# A nanobody interface with a DUF2750 domain-containing protein

The binder covers a surface formed by an exposed strand edge, a neighbouring hydrophobic patch, and the C-terminal helix and tail of its target, a DUF2750 domain-containing protein from Alteromonadaceae. All structures and binding effects described here are inferred by computation, not observed.

Target sequence: MATAIPTDVETLIENIRIEQFWWDGVQIKIPFHCVYACIPNPVADEWKLINGVKVPLIRVDKYLIPLWDPFHQNMSEMPKLAVVISHHKGNQFGLFAYPADHIDEHIMLSYDEWFETQSSFQ

Starting nanobody sequence: QVQLQESGGGLVQAGGSLRLSCAASGSSIRFHRSGWYRQAPGKQRELLASITSDGSTKYADSVKDRFTISRDNAKNTVYLQINSLKPEDTAVYYCNSIYNSSSGIRFNYWGQGTQVTVSS

Co-folded model of the target and the binder:
Amino acid sequence: MATAIPTDVETLIENIRIEQFWWDGVQIKIPFHCVYACIPNPVADEWKLINGVKVPLIRVDKYLIPLWDPFHQNMSEMPKLAVVISHHKGNQFGLFAYPADHIDEHIMLSYDEWFETQSSFQ
Amino acid sequence: QVQLQESGGGLVQAGGSLRLSCAASGSSIRFHRSGWYRQAPGKQRELLASITSDGSTKYADSVKDRFTISRDNAKNTVYLQINSLKPEDTAVYYCNSIYNSSSGIRFNYWGQGTQVTVSS
């Protein structure tokens, strides 16, 4: 559970570090605090069939996690990089990975720039 | 996944008009936020106009009265009408389309650009 601290609103519309990477010609942006690790030359420990798509599972620390194409395509080869993303499902910590061709320099966006989808140019 | 292709650029006399098109293929951009940018040699890429999925528009002050962005979801296409063109509007014009996933991951798609050249 999280409670917004009111004193942080105005003076702390601070920049959010946004990691940027490319996969299959598409730029993908994600807040830095969601990135668990970046793994060069990932190796599949096993493969699993999920909704008709073969998904390689890679080992990260004690976890065996899916490395899957965000565009739901079968991977013919393992990617150069795996960007490992953390998330919480209810009370449980989870990891998954997206493939990447390369990672760009991060950018800094304000809270409004990142979360405001209707009026933001970013 | 989405591929964007711009068209409609070319050479035009000052005071003239062009209509740029950005055709999307692969997947629908109905729920995307789309925009047009331009970049002249030696200058930073400049955002000109954006349009939300529900049709709300926003413009840079420099082009507000001359440019109009629109979308046609049935054709999966975004347009930029550029009127009263000036030599300083000469640039490569790029289409952009952004999808924000519910998990906070943003997918940013770019076209390859179309050249607009305005002669005096």

In the starting model, Arg106 and Asn108 of the binder's CDR3 loop pair through their backbones with target Lys29 and Gln27, while binder Ile105, Phe107 and Tyr109 cover hydrophobic side chains. Numbering is sequential along each chain, and replacements always refer to the binder.

## CDR3 and the adjoining CDR1

The first candidate, N100Y/S103P, scores below the starting design. In CDR3, Asn100 originally grazes target Thr117 and Ser103 has no stable partner. The altered binder cannot be placed reliably, so contacts do not explain the loss.

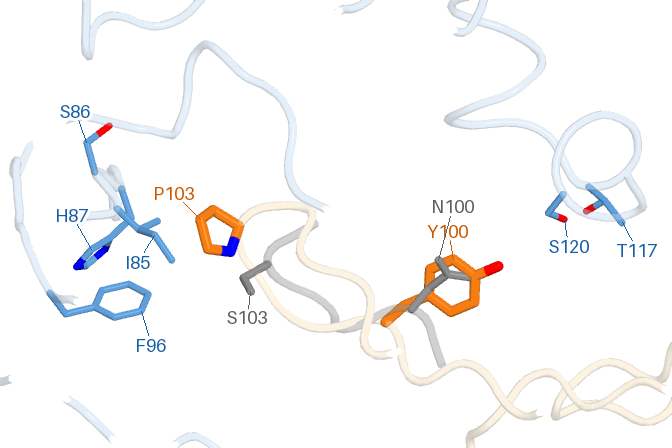
S103P and N100Y near target Ile85, Phe96 and Thr117, with old side chains gray, new ones orange and target residues blue. Only one of the repeated predictions is pictured each time, with dashes for its possible hydrogen bonds; the text counts only contacts that most of the models share.

R33L/Y109F scores level with the start. In CDR1, leucine lies against target Gln118, replacing arginine's contacts with Thr117 and Ser120, including a hydrogen bond to the latter's backbone. Binder Phe109 keeps target Val26 and adds Phe71, suggesting that the tyrosine hydroxyl is dispensable.

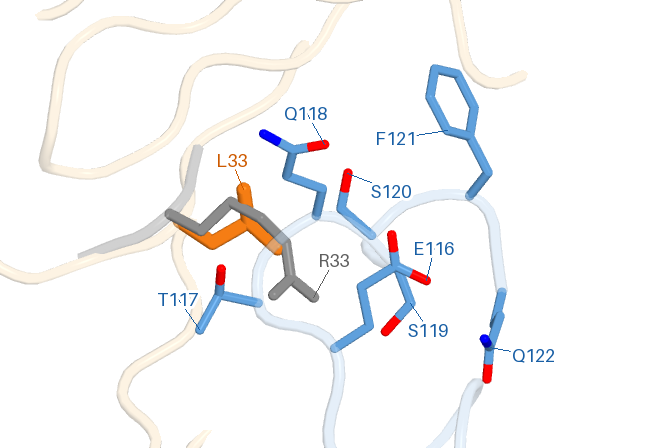
R33L beside target Thr117, Gln118 and Ser120.

For R33Y/N108Q, the predicted effect is about neutral. Binder Tyr33 retains only target Thr117. The longer Gln108 keeps the backbone pairing with target Gln27 but loses asparagine's side-chain contacts there, while binder Ser50 gains a possibly compensating contact with target Gln118.

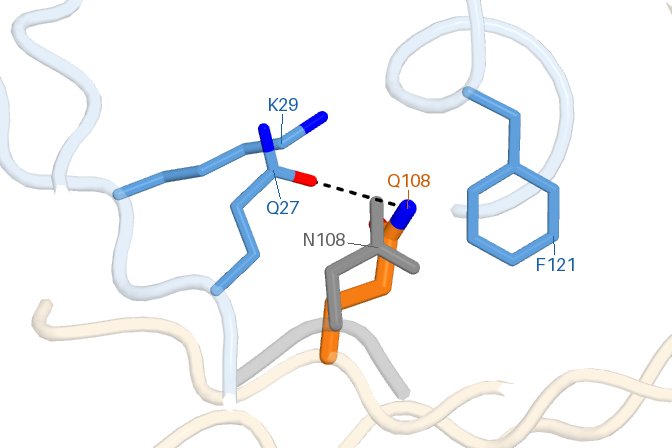
N108Q with target Gln27, Lys29 and Phe121.

H32N/S103P/N108D scores far above the start and becomes the running best. Binder Asp108 preserves the backbone pairing and trades side-chain contacts with target Gln27 for packing and a salt bridge with Lys29. Binder Asn32 newly brushes target Thr117, and Pro103, like serine, makes no lasting contact. Framework Trp110 gains a hydrogen bond to target Gln27, while binder Arg106 loses its bond to the target Trp114 backbone and sits near the like charge of Lys29. A carboxylate beside that lysine plausibly explains the gain, although no replacement is isolated.

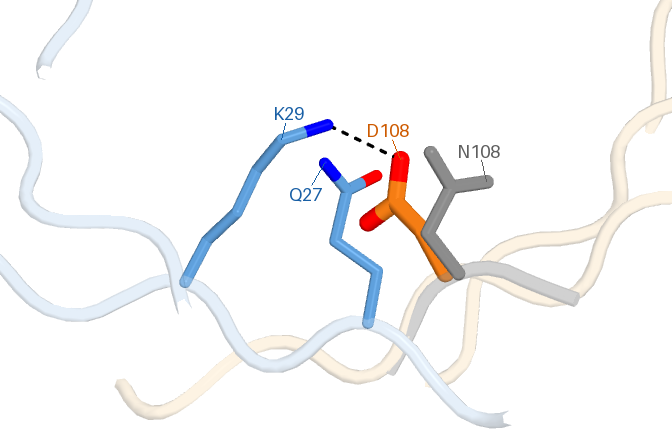
N108D beside target Gln27 and Lys29.

## The strand edge and hydrophobic patch

I105L/Y109K has a large negative predicted effect. In the running best, Ile105 rests against target Ile30, Ile85 and Tyr98, and binder Tyr109 covers target Val26. The candidate has no dependable placement, but reshaping one hydrophobic side chain and replacing another with a charge may spoil the fit.

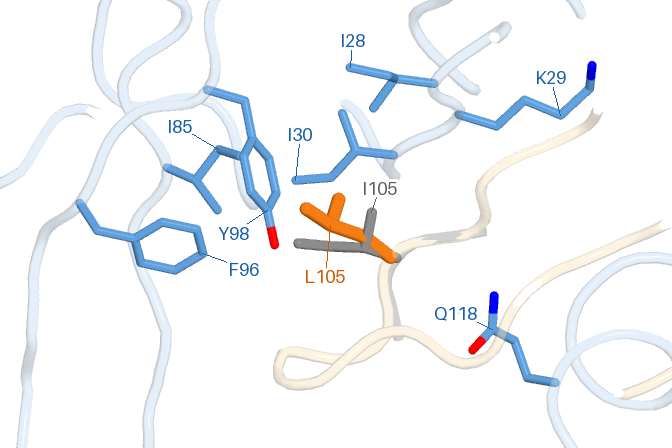
I105L among target Ile30, Ile85 and Tyr98.

S102T/R106L/D108G scores far below the running best. Binder Ser102 has no steady partner, but the other replacements remove the arginine lying against target Lys29 and Trp114 and the aspartate bridging to Lys29. Glycine may also loosen the paired strand, though the new complex is too uncertain to tell.

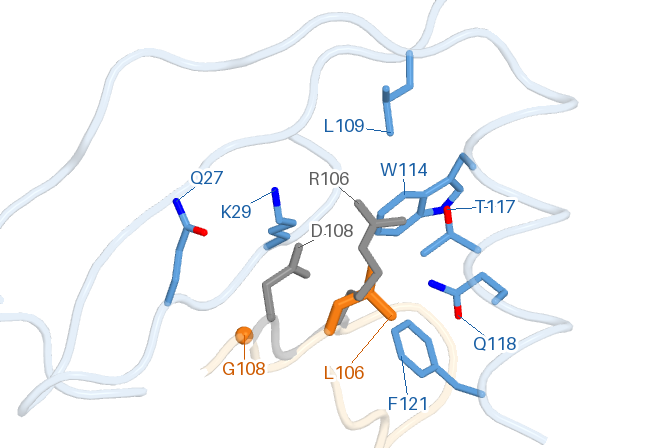
R106L and D108G near target Gln27, Lys29 and Trp114.

With R33N/Y109L, the predicted effect is negative. Binder Asn33 hydrogen-bonds to target Thr117, which arginine only skims, and binder Leu109 still meets target Val26. The binder shifts, however, gaining contacts with target Phe71 and Gln73 while losing Asp108's packing against target Lys29 and Trp110's bond to target Gln27. These losses may outweigh the gains.

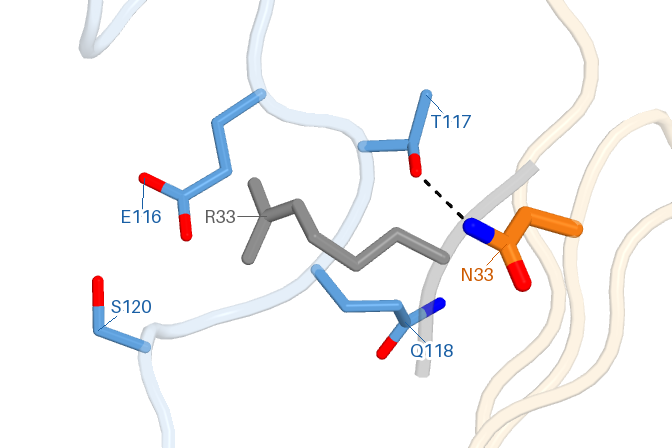
R33N beside target Glu116 and Thr117.

R33F/Y59F/F107Y scores far below the running best. Binder Phe107 sits among target Val26, Ile28, Pro70, Phe71 and Tyr98; tyrosine keeps most of this but hydrogen-bonds to Tyr98 instead of packing against it. Binder Phe33 and CDR2 Phe59 make only glancing contacts, and the same Asp108 packing and Trp110 bond disappear. A hydroxyl may be costly in this nonpolar pocket, but its share is not isolated.

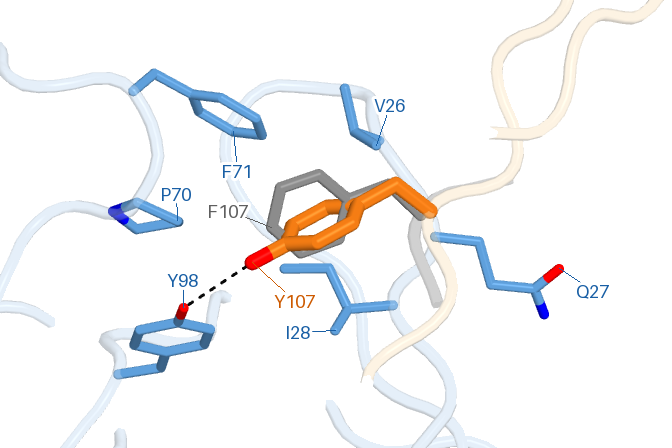
F107Y among target Val26, Ile28, Pro70, Phe71 and Tyr98.

The predicted effect of G104S/R106L is negative. Serine meets target Pro31 more firmly than glycine does, and leucine keeps arginine's contacts with target Lys29 and Trp114, adds Thr117 and removes the like-charge proximity. Binder Pro103 gains a backbone bond to target Gln118. These local changes do not explain the decline, though the Asp108 packing and Trp110 bond are again lost.

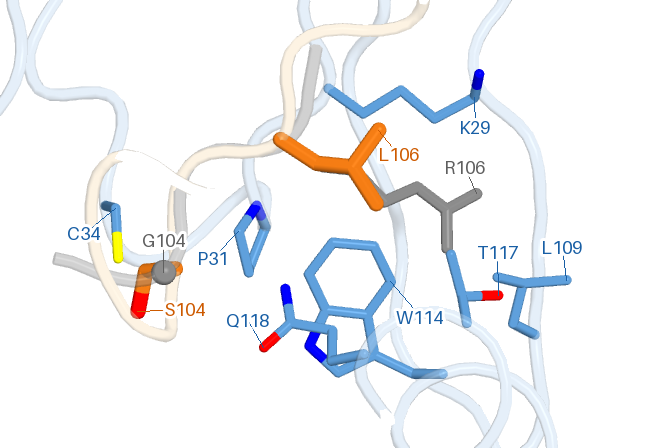
R106L and G104S with target Lys29, Pro31 and Trp114.

## Around the C-terminal helix and tail

N32S/N100I scores far below the running best. Both binder asparagines make only slight contact with target Thr117, and no reliable complex emerges without them. Such marginal contacts do not account for the loss; altered loop conformation is one possibility.

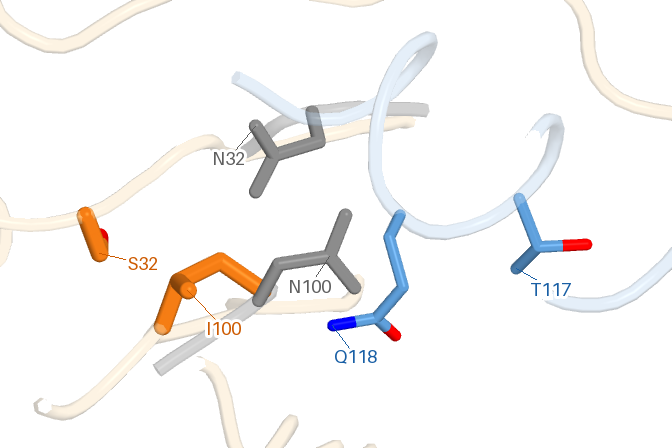
N100I and N32S near target Thr117 and Gln118.

R33L/T52I gives a negative predicted effect. Leucine settles against target Thr117, which arginine only brushes, and CDR2 position 52 remains without a stable partner. The bond from binder Trp110 to target Gln27 is lost, which may contribute.

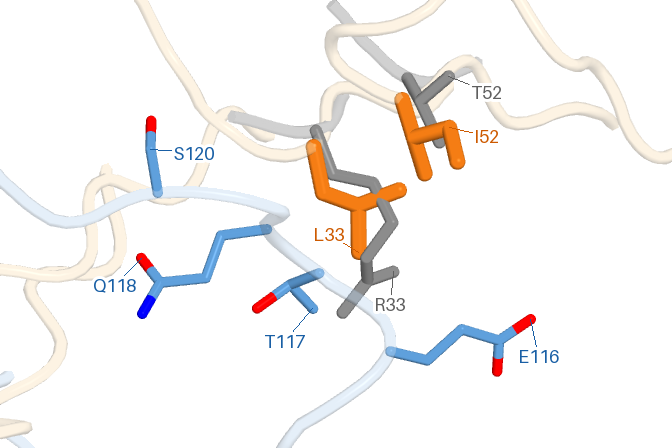
R33L and T52I with target Glu116, Thr117 and Gln118.

R33D/D108F scores below the running best. Binder Phe108 keeps the backbone pairing and touches target Gln27, Lys29 and Phe121, but cannot form the salt bridge. Binder Asp33 only grazes the target's tail, and as the binder shifts, Arg106 stops packing against target Lys29. Broader contact seems not to substitute for charge pairing here.

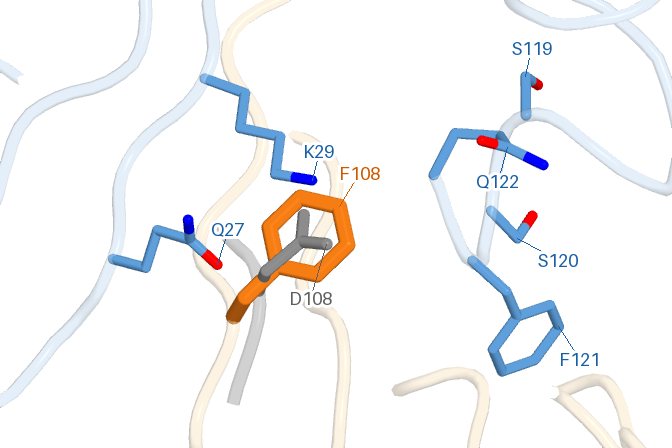
D108F beside target Gln27, Lys29 and Phe121.

N100Y/G104F scores above the running best and is carried forward. Where asparagine skims target Thr117, binder Tyr100 lies against target Trp114 and hydrogen-bonds to its backbone. Binder Phe104 covers target Pro31 and Cys34 in place of glycine's faint contacts, and binder Pro103 gains a backbone bond to target Trp114. Both rings appear to use previously uncovered surface. N100Y also occurs in the first, lower-scoring candidate, so its value may depend on the surrounding sequence.

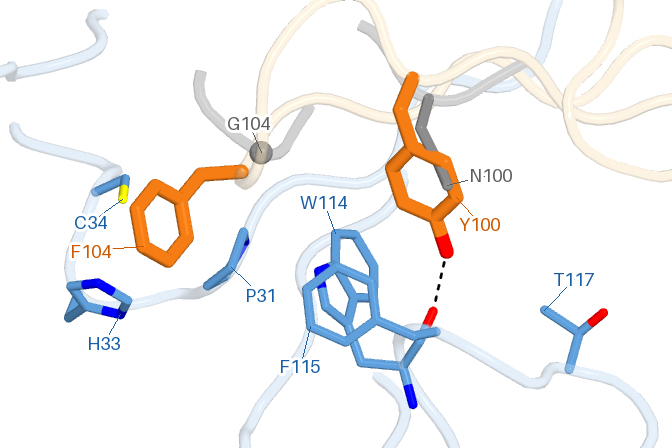
G104F and N100Y with target Pro31, Cys34 and Trp114.

## The CDR3 base and interface flanks

For I98V/Y99K, the predicted effect is positive, and the candidate becomes the running best. Neither position at the base of CDR3 holds a steady target contact before or after. Contacts therefore leave the gain unexplained, though an effect on loop shape is conceivable.

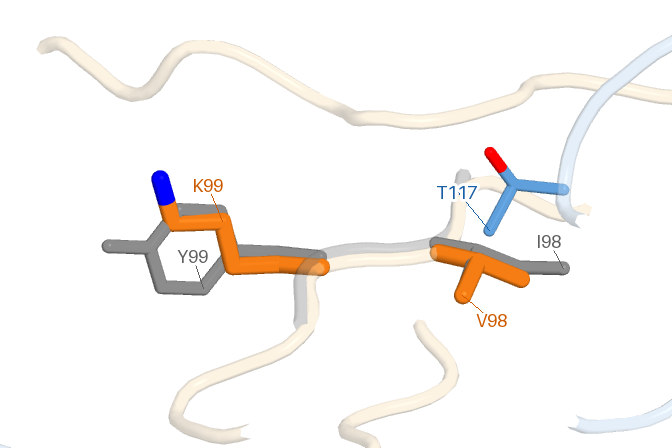
I98V and Y99K with target Thr117.

F104L/Y109K scores far below the running best. Leucine retains target Pro31 and Cys34, whereas lysine leaves target Val26 for Gly25 and the backbone of Asp24. Binder Phe107 loses target Phe71, which binder Val2 and Ile29 now touch. Disturbance of the hydrophobic patch is a plausible cause, consistent with the earlier candidate containing Y109K.

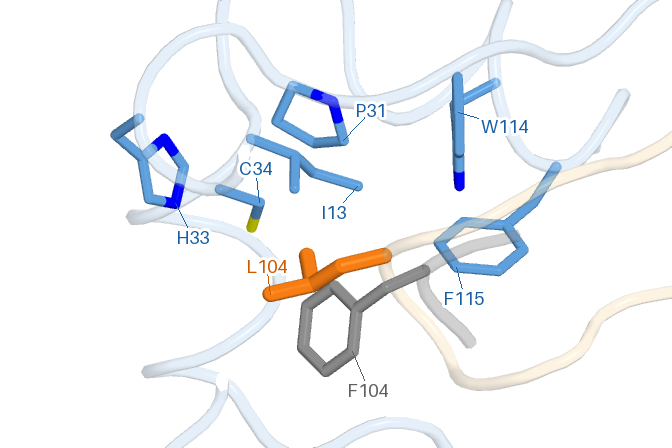
F104L near target Pro31, Cys34 and Trp114.

R33D/Y100N has a large negative predicted effect. Aspartate keeps arginine's contact with target Thr117 and adds hydrogen bonds to Thr117 and Gln118. Restoring asparagine, however, removes tyrosine's hold on target Trp114, and binder Gln1 loses its bond to target Asp24. This supports a role for binder Tyr100 without isolating it.

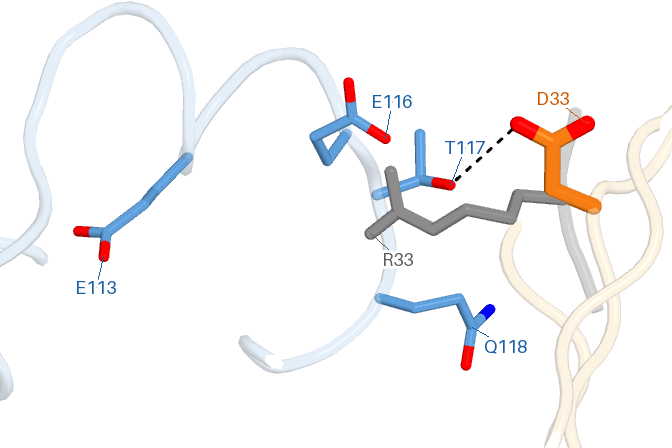
R33D beside target Glu116, Thr117 and Gln118.

S50L/K58N/R106I scores far below the running best. In CDR2, Leu50 presses closer to target Phe121, but Asn58 largely gives up lysine's contacts with target Ser119 and Phe121. Binder Ile106 keeps the backbone pairing and target Trp114 but no longer packs against Lys29. Binder Tyr100 also releases target Trp114, and binder Gln1 loses its bond to target Asp24, so the cost may be spread across the interface.

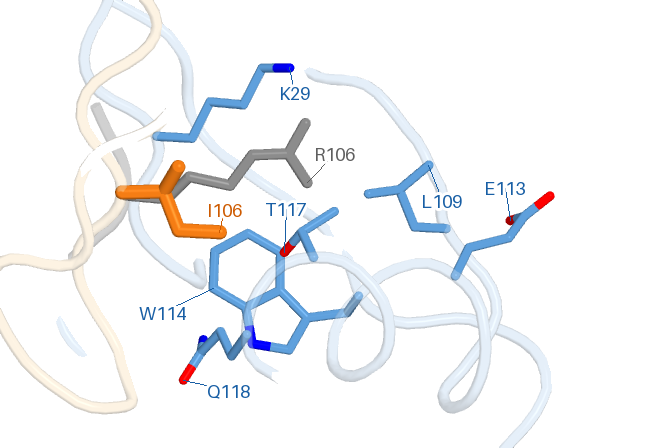
R106I with target Lys29, Trp114 and Thr117.

## The interface as a whole

The best design overall carries H32N/I98V/Y99K/N100Y/S103P/G104F/N108D. It scores far above the start, and its interface is predicted with confidence.

Final nanobody sequence: QVQLQESGGGLVQAGGSLRLSCAASGSSIRFNRSGWYRQAPGKQRELLASITSDGSTKYADSVKDRFTISRDNAKNTVYLQINSLKPEDTAVYYCNSVKYSSPFIRFDYWGQGTQVTVSS

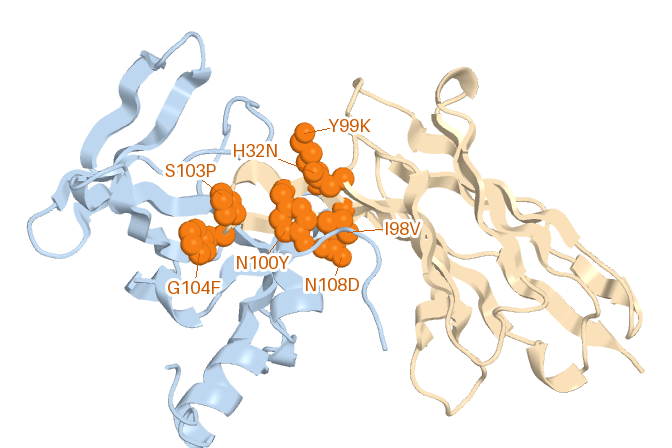
The final complex, with the target pale blue, the binder pale orange and side chains that differ from the start as orange spheres.

The predictions favor a CDR3 that pairs with the target backbone at Gln27 and Lys29. Along this strand, they favor binder Asp108 opposite target Lys29, the long Arg106 across target Lys29 and Trp114, and framework Trp110 bonded to target Gln27. The hydrophobic patch suits binder Ile105, an unsubstituted phenyl ring at 107 and an aromatic residue at 109. Further rings at binder positions 100 and 104 cover target Trp114 and the Pro31–Cys34 surface, respectively, while Val98 and Lys99 in the binder are favored together without steady contact.

Because replacements come in groups, these individual preferences remain inferences. The predictions disfavor candidates with an aliphatic residue at binder position 106, a hydroxyl on the ring at 107, loss of the carboxylate at 108 or lysine at 109. No candidate that alters binder Arg33 scores higher, and new peripheral contacts do not appear to repay losses along the strand or in the hydrophobic patch.